Target, a bacterial four helix bundle protein: MRDFRSLDVWRKSHALTLQIHRLTEAFPKAESAGLGGTMRRWSANMTMKIAEACGRDTPFDYVASLRQSRGFATELEYQLLLARDLTFLVEGSYDPIQNDLVEVRKMLTGLIRSQAV

Starting minibinder: MTFEEKLKKAFNLAVELMRRQRSGDTSEANQARIAELQAQIGEVLGLMTPEEREQYYALMRSYFEEDFEEEIRGIMSLA

Co-folded model of the target and the binder:
């Protein structure tokens, strides 16, 4: 059984979750409860599914949980794009967070493939 | 066995098989385990319909992509 705290992808996802919480605090008040709330939930779910994978007993179930995390990361990438296009984001915040989300998706893909290595 | 049960079993056996094939371990014990895994996978794939085997193949390719294409094709030949 793996310790999720030892995974680089978990550490990066957890940091992203914290960044999303801070980012969405700056949204207009009405939007913080709407899109902001959705973004906070999706980022937390992305991170929680990595931790869930570490508690799984078989490669199939482990990989299934990691794919769910990657799904949340993909949807969060859209939510971030939407927030940018609606002008909710502080200037300059989109690119770094978007780049980190892409990296998390790549790391999740690598972990899935590592089951066969 | 349901299709889901066959799918999970074949997937988990295939992951161990591919790991052992790529390990560089040339021991007789590893080769014997590889042969055992191949027989077990062939048995599970033999319980699948052609349509079920196509779905299993698609799943394996979606998870492991081009890097494992030869291994996946070898696995499918065990049916």
């Amino acid at each position: 059984m793996r310790d999720f705290r030892s995974l680089d992808v978990w550490r990066k996802s957890h940091a992203l979750t914290l960044q999303i919480h801070r980012l969405t605090e700056a949204f207009p008040k009405a939007e913080s409860a709407g899109l902001g709330g959705t973004m906070r939930r999706w980022s937390a779910n992305m991170t929680m599914k990595i931790a869930e994978a570490c508690g799984r007993d078989t490669p199939f179930d482990y990989v299934a949980s990691l794919r769910q995390s990657r799904g949340f990361a993909t949807e969060l990438e859209y939510q971030l794009l939407l927030a940018r296009d609606l002008t909710f984001l502080v200037e300059g915040s989109y690119d770094p967070i978007q780049n980190d989300l892409v990296e998390v998706r790549k790391m999740l893909t690598g972990l899935i493939r590592s089951q066969a290595v | 066995m349901t299709f889901e049960e066959k799918l999970k079993k074949a997937f988990n056996l295939a992951v161990e098989l591919m790991r052992r094939q790529r390990s560089g371990d040339t021991s007789e014990a590893n080769q014997a385990r590889i042969a055992e895994l191949q027989a077990q996978i062939g048995e599970v794939l033999g319980l699948m319909t052609p349509e079920e085997r196509e779905q299993y193949y698609a799943l394996m390719r979606s998870y492991f992509e081009e890097d494992f294409e030869e291994e996946i094709r070898g696995i499918m030949s065990l049916a």

All structures and outcomes here were computed rather than measured, so every statement about binding is a prediction from a modelled interface.

## Trial 1

The starting binder received R19Q and R22K in helix 1 and D67L in a loop. R19 had hydrogen-bonded to the backbone of target Q115 and lain against V117, near the like-charged R2. Binder R22 had grazed target A116, and D67 had formed a salt bridge with target R113.

Predicted affinity fell sharply, and the variant could not be placed with confidence. Losing the hydrogen bond or the salt bridge may have outweighed any relief from repulsion.

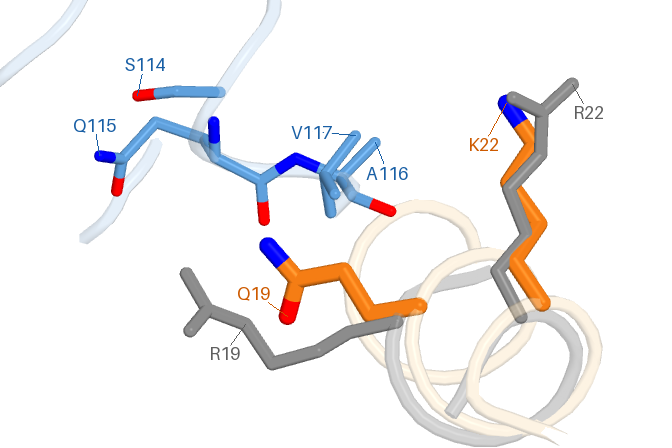
R19Q and R22K laid onto the earlier pose near target Q115, A116 and V117, with old side chains gray, new ones orange and target residues blue. Each close-up shows one of several predicted models, with close polar atoms joined by dashes; the text counts only contacts that most of the models share.

## Trial 2

N12Q and M18F changed helix 1 of the starting binder, and E65D changed a loop. On the target, N12 had met P59 and hydrogen-bonded to the F60 backbone, M18 had rested against A116, and E65 had brushed R113.

The design ranked far worse, with no reliable binding pose. Glutamine's extra length could have misplaced the amide, although the other edits may have contributed.

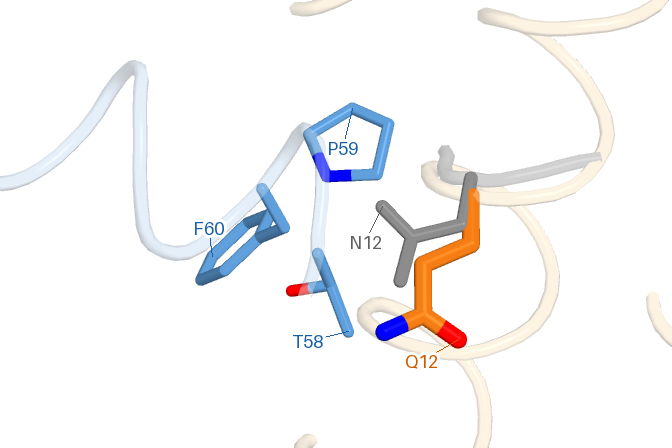
N12Q laid onto the earlier pose beside target T58, P59 and F60.

## Trial 3

S62E and Y63L altered neighbours in helix 3. S62 had only skimmed target R67, while Y63 had lain against target V63 and R67.

The modelled interface improved greatly, and this design became the current lead. E62 formed salt bridges with target R67 and R70. L63 kept the tyrosine's partners and added target I112, while binder N12 lost its contact with P59. An acid facing the arginines and a branched side chain in the adjacent nonpolar patch both made chemical sense, but their contributions were not separated.

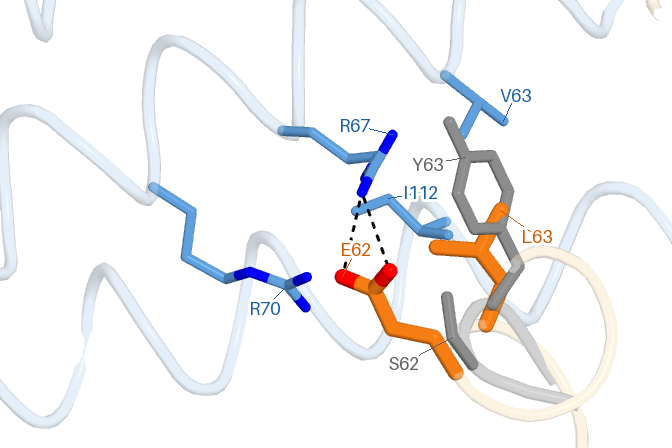
Y63L and S62E with target V63, R67, R70 and I112.

## Trial 4

D25G changed a loop of the current lead, and Y56F changed helix 3. Neither original residue had made lasting contact with the target.

Predicted affinity rose, and both edits were carried forward. The new residues also stayed off the target, but binder E65 gained a salt bridge with target R113. Any benefit was probably indirect, perhaps through loop flexibility or the binder's internal packing.

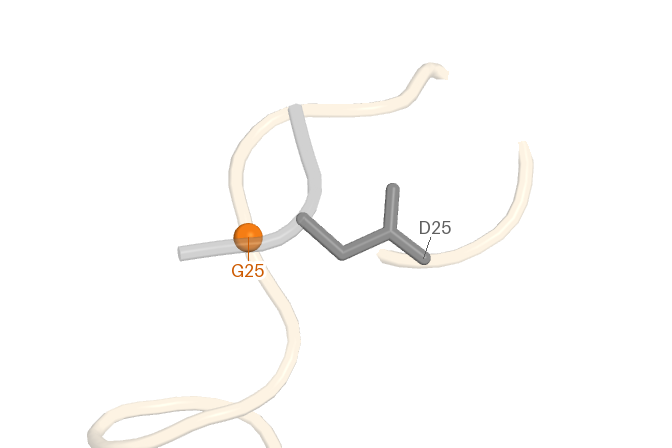
D25G, with no target residue close enough to be drawn.

## Trial 5

E62F and F64L in helix 3 came with F68L in the following loop. E62 had paired with target R67 and R70, F64 had covered target R113 and A116, and F68 had also met A116.

The modelled interface deteriorated badly. F62 lay against R67 and made a backbone hydrogen bond to it, but the salt bridges were gone. L64 shifted to target Q115, and L68 hardly reached A116. Binder N12 regained target P59, while L7, F11 and R19 lost packing against F60, V63 and Q115, respectively. Lost charge pairing and smaller nonpolar side chains probably loosened the fit.

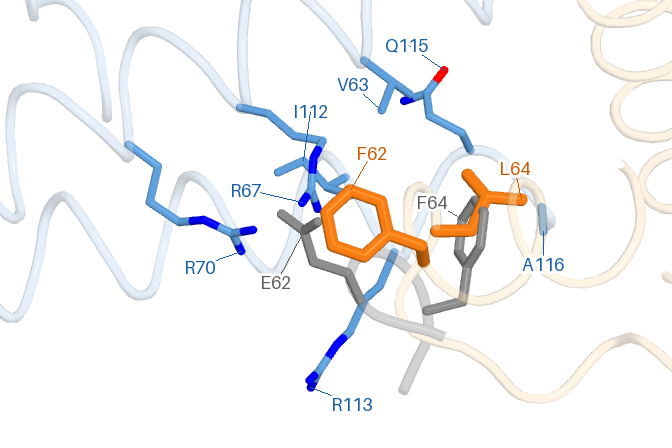
F64L and E62F among target R67, R70, R113, Q115 and A116.

## Trial 6

This trial combined K8E and R22N in helix 1 with E62K in helix 3. K8 had leaned on target F60, R22 had been at the edge of target A116, and E62 had bridged to target R67 and R70.

Predicted affinity was far lower, and no dependable pose emerged. Repulsion was a plausible cause, since the current lead's pose would put K62 near the arginines and E8 near target D61.

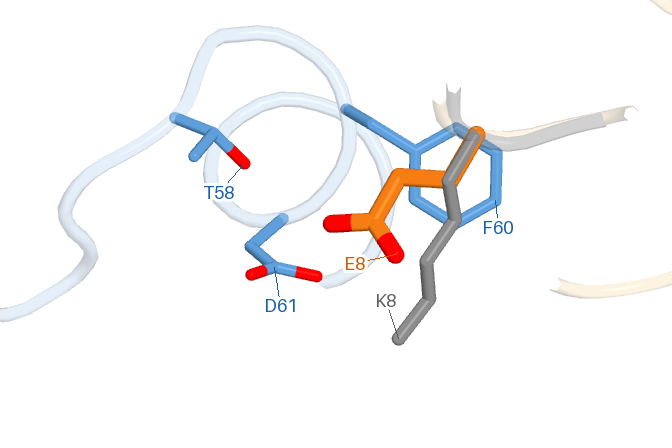
K8E laid onto the earlier pose beside target T58, F60 and D61.

## Trial 7

F64Y, E65L and D67E spanned the end of helix 3 and the next loop. F64 had rested on target R113 and A116, and both acids had formed salt bridges with R113.

The variant ranked far worse. Y64 kept its packing and hydrogen-bonded to the backbone of target I112, and binder L63 gained a backbone hydrogen bond to R113. However, L65 left the interface, E67 scarcely reached R113, and binder R19 lost its packing and a hydrogen bond with target Q115. The new hydrogen bonds apparently could not make up for the lost salt bridges.

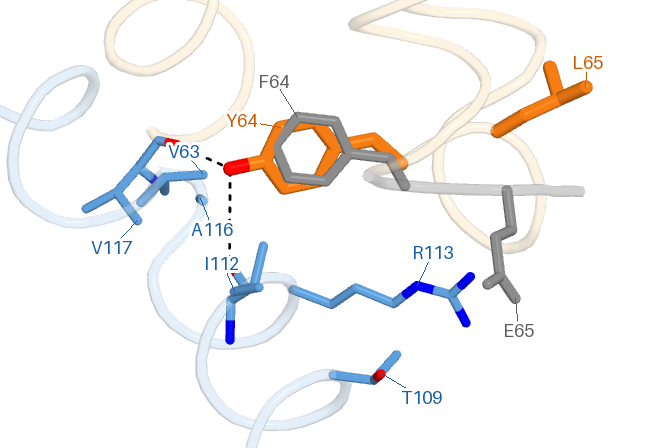
F64Y and E65L near target I112, R113 and A116.

## Trial 8

F11A in helix 1 was paired with L63K in helix 3. F11 had covered target P59, F60 and V63, and L63 had nestled against target V63, R67 and I112.

Predicted affinity dropped steeply, and the binder's position became uncertain. Alanine removed most of a nonpolar surface, while lysine brought positive charge toward R67. Either could have disrupted the interface.

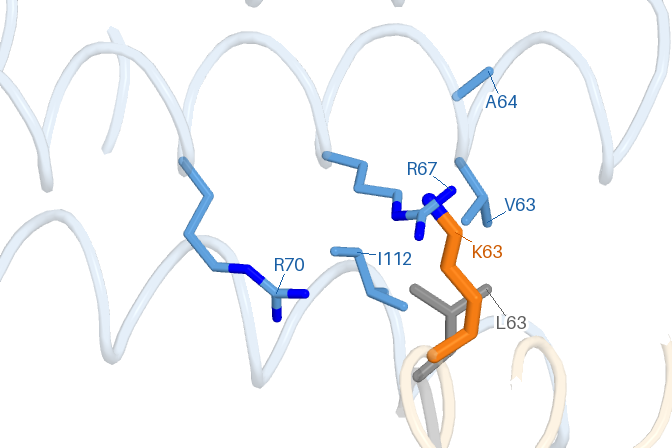
L63K laid onto the earlier pose among target V63, R67, R70 and I112.

## Trial 9

K8I and R22M replaced basic residues in helix 1 with nonpolar ones. K8 had contacted target F60, and R22 had lightly touched target A116.

This design ranked far below the current lead and had no trustworthy pose. Isoleucine might have seemed suited to F60, but it lacked lysine's reach and its charge near target D61. The effect of R22M could not be separated from this.

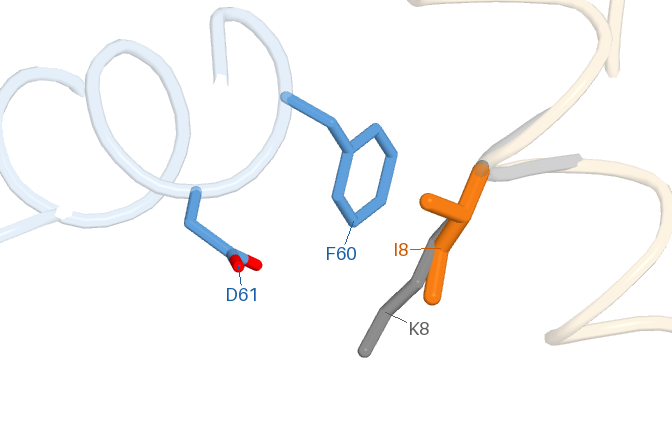
K8I laid onto the earlier pose next to target F60 and D61.

## Trial 10

The edits were F11L in helix 1 and L59A in helix 3. F11 had spanned target P59, F60 and V63, whereas L59 had made glancing contact with target F60 and R67.

The modelled interface deteriorated severely, leaving no credible placement. Both edits shrank side chains near F60, which may have left that ring poorly covered.

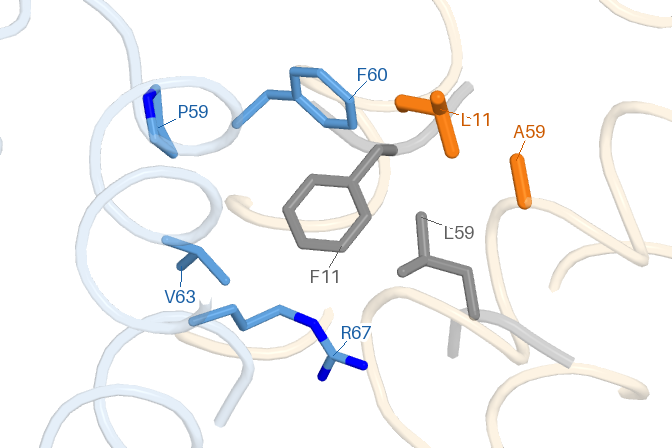
F11L and L59A with target P59, F60, V63 and R67.

## Trial 11

M18F in helix 1 was tried again, now with L63E in helix 3. M18 had sat against target A116, and L63 against target V63, R67 and I112.

Predicted affinity was much lower. F18 still met A116. E63 retained R67 and I112, forming salt bridges with R67 and R70 and a backbone hydrogen bond to target R113, but it lost V63. Binder E62 lost its bridge to R70, and R19 lost a hydrogen bond to target Q115. The adjacent acids may have competed for the arginines at the cost of nonpolar packing, though M18F remained a possible cause.

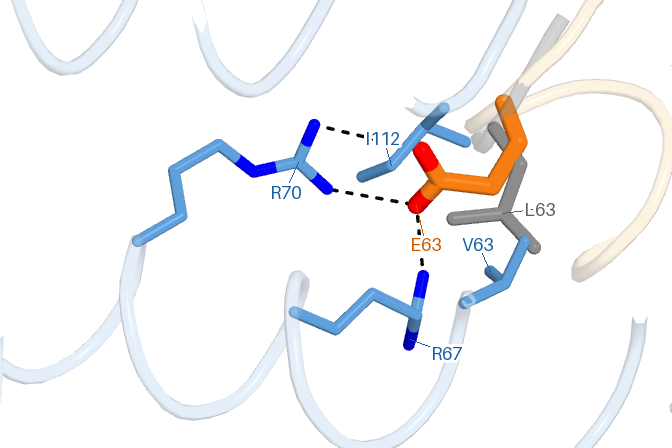
L63E with target V63, R67, R70 and I112.

## Trial 12

F68Y added a hydroxyl to a loop residue that had lain on target A116. G74D changed a helix 4 residue with no persistent target contact.

The result ranked far worse. Y68 kept A116 and added target V117, while D74 stayed clear of the target. These contacts did not explain the decline.

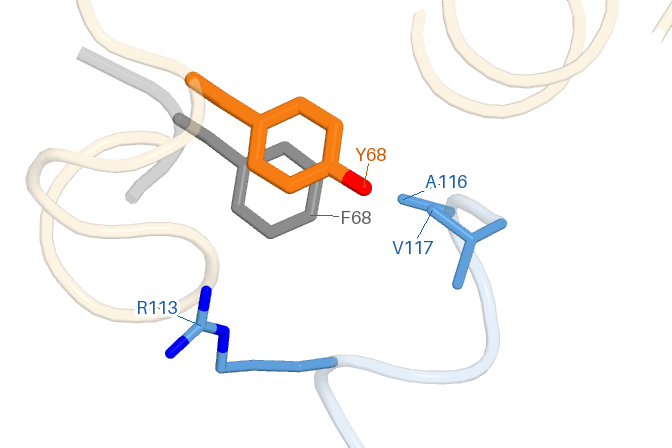
F68Y near target R113, A116 and V117.

## Trial 13

F11W and N12S changed adjacent residues in helix 1. F11 had fitted against target P59, F60 and V63, and N12 had hydrogen-bonded to the F60 backbone.

Predicted affinity fell a long way, and the model settled on no convincing pose. Tryptophan may have been too bulky for the patch, or serine too short to reach the backbone.

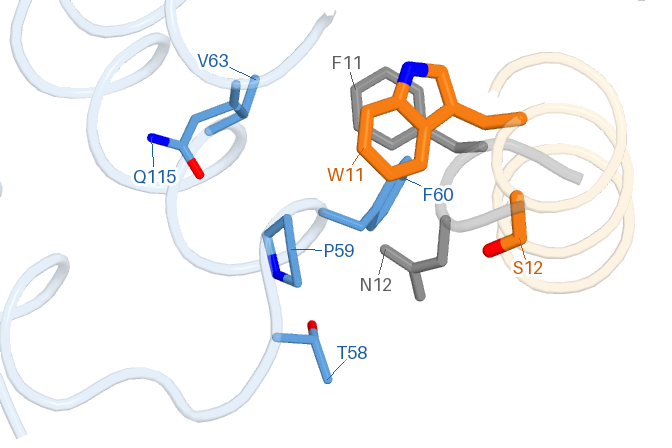
F11W and N12S near target P59, F60 and V63.

## Trial 14

F11L returned, accompanied by R22S in the same helix. F11 had contacted target P59, F60 and V63, while R22 had only brushed target A116.

The design ranked much worse and could not be positioned reliably. Alanine, leucine and tryptophan at position 11 had all accompanied this result, suggesting a preference for phenylalanine's size and flat shape. Yet every R22 edit so far had accompanied it too, and neither position had been changed alone.

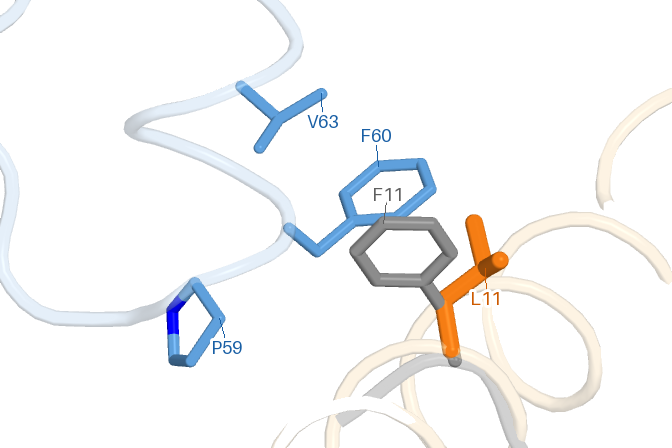
F11L laid onto the earlier pose against target P59, F60 and V63.

## Trial 15

R61I and E62D both fell in helix 3. R61 had had no regular partner on the target, and E62 had formed salt bridges with target R67 and R70.

Predicted affinity was lower. D62 preserved the bridges and I61 remained off the target, but binder V15 lost target P59, and R19 lost its packing and a hydrogen bond with target Q115. The shorter acid may have pulled the binder out of alignment, or the β-branched isoleucine may have disturbed the helix.

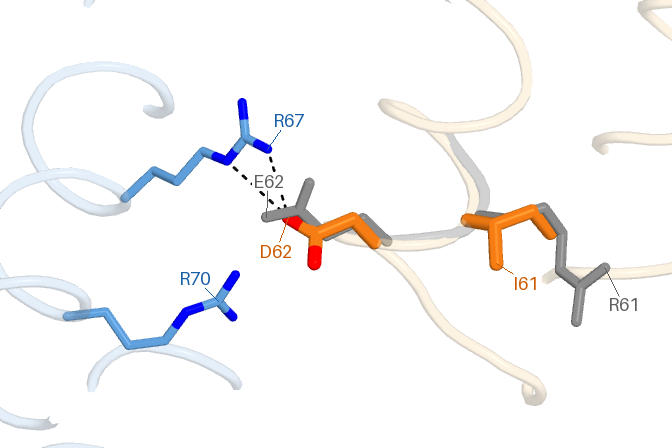
E62D and R61I with target R67 and R70.

## Trial 16

Helix 1 received N12G, R22K and S23D. N12 had hydrogen-bonded to the backbone of target F60, while R22 and S23 had grazed target A116 and V117, respectively.

The modelled interface deteriorated markedly, with no well-defined pose. Glycine removed the hydrogen-bonding side chain and may have weakened the helix. As with glutamine and serine at position 12, accompanying edits left the cause uncertain.

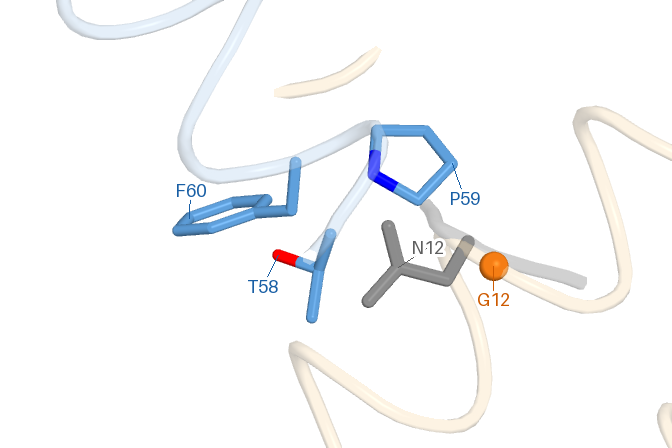
N12G beside target T58, P59 and F60.

## Trial 17

L7M and V15I in helix 1 were combined with L59Y in helix 3. L7 had rested on target F60, V15 had met target P59 and Q115, and L59 had skimmed target F60 and R67.

Predicted affinity rose, making this the current lead. I15 kept valine's partners and reached target A116, and Y59 lay against R67, while M7 only grazed F60. Binder E62 gained packing with R67 and F64 with target I112, although R19 lost its packing with Q115. The larger residues at 15 and 59 probably filled space at the interface, but no edit could be credited individually.

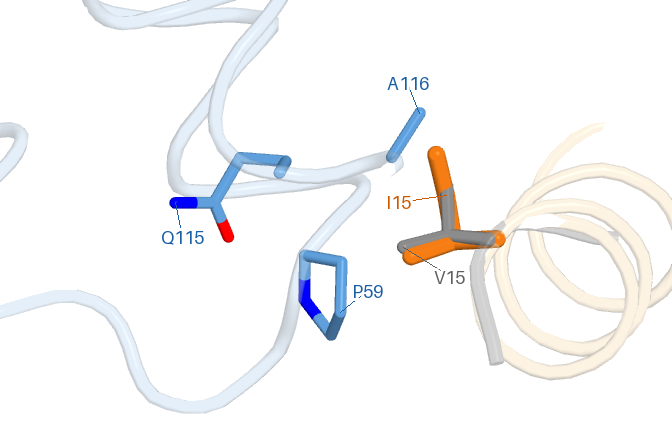
V15I with target P59, Q115 and A116.

## The best design

The trial 17 design was the best overall and ranked far better than the start, with a confidently modelled interface. It carried L7M, V15I, D25G, Y56F, L59Y, S62E and Y63L.

Final sequence: MTFEEKMKKAFNLAIELMRRQRSGGTSEANQARIAELQAQIGEVLGLMTPEEREQFYAYMRELFEEDFEEEIRGIMSLA

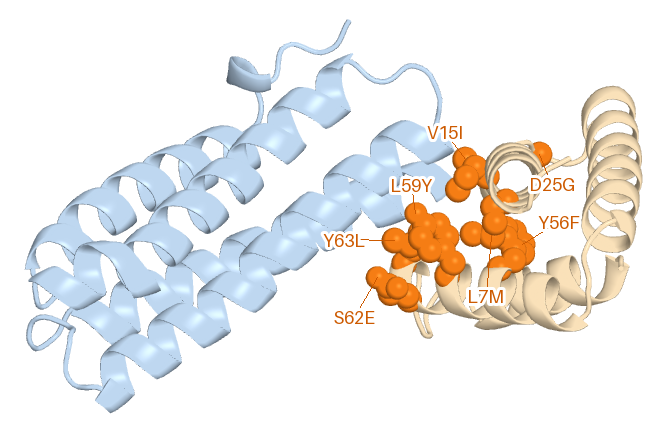
The whole final complex, with the target pale blue, the binder pale orange and side chains that differ from the start as orange spheres.

## What this target wants

The predictions favored nonpolar coverage flanked by matched charges. Because edits always came in groups, the preferences at individual positions remain inferences.

In binder helix 1, the favored residues were phenylalanine at 11 over target P59, F60 and V63, isoleucine at 15 against P59, Q115 and A116, and methionine at 18 on A116. Around them, binder K8 lay on target F60 and paired with D61, while N12 and R19 hydrogen-bonded to the backbones of F60 and Q115.

In helix 3 and the following loop, the predictions favored tyrosine at 59 along target R67, glutamate at 62 facing R67 and R70, and leucine at 63 against V63, R67 and I112. Phenylalanines at 64 and 68 covered target A116, with F64 also reaching I112 and R113. Binder E65 and D67 supplied the negative charge for R113.

The predictions argued against resizing binder F11, replacing K8 or N12, placing either charge at 63, putting a positive charge at 62, or removing the acids that faced the target's arginines. Binder R22 also merited caution despite its slight contact, since every design that changed it had a far lower predicted affinity.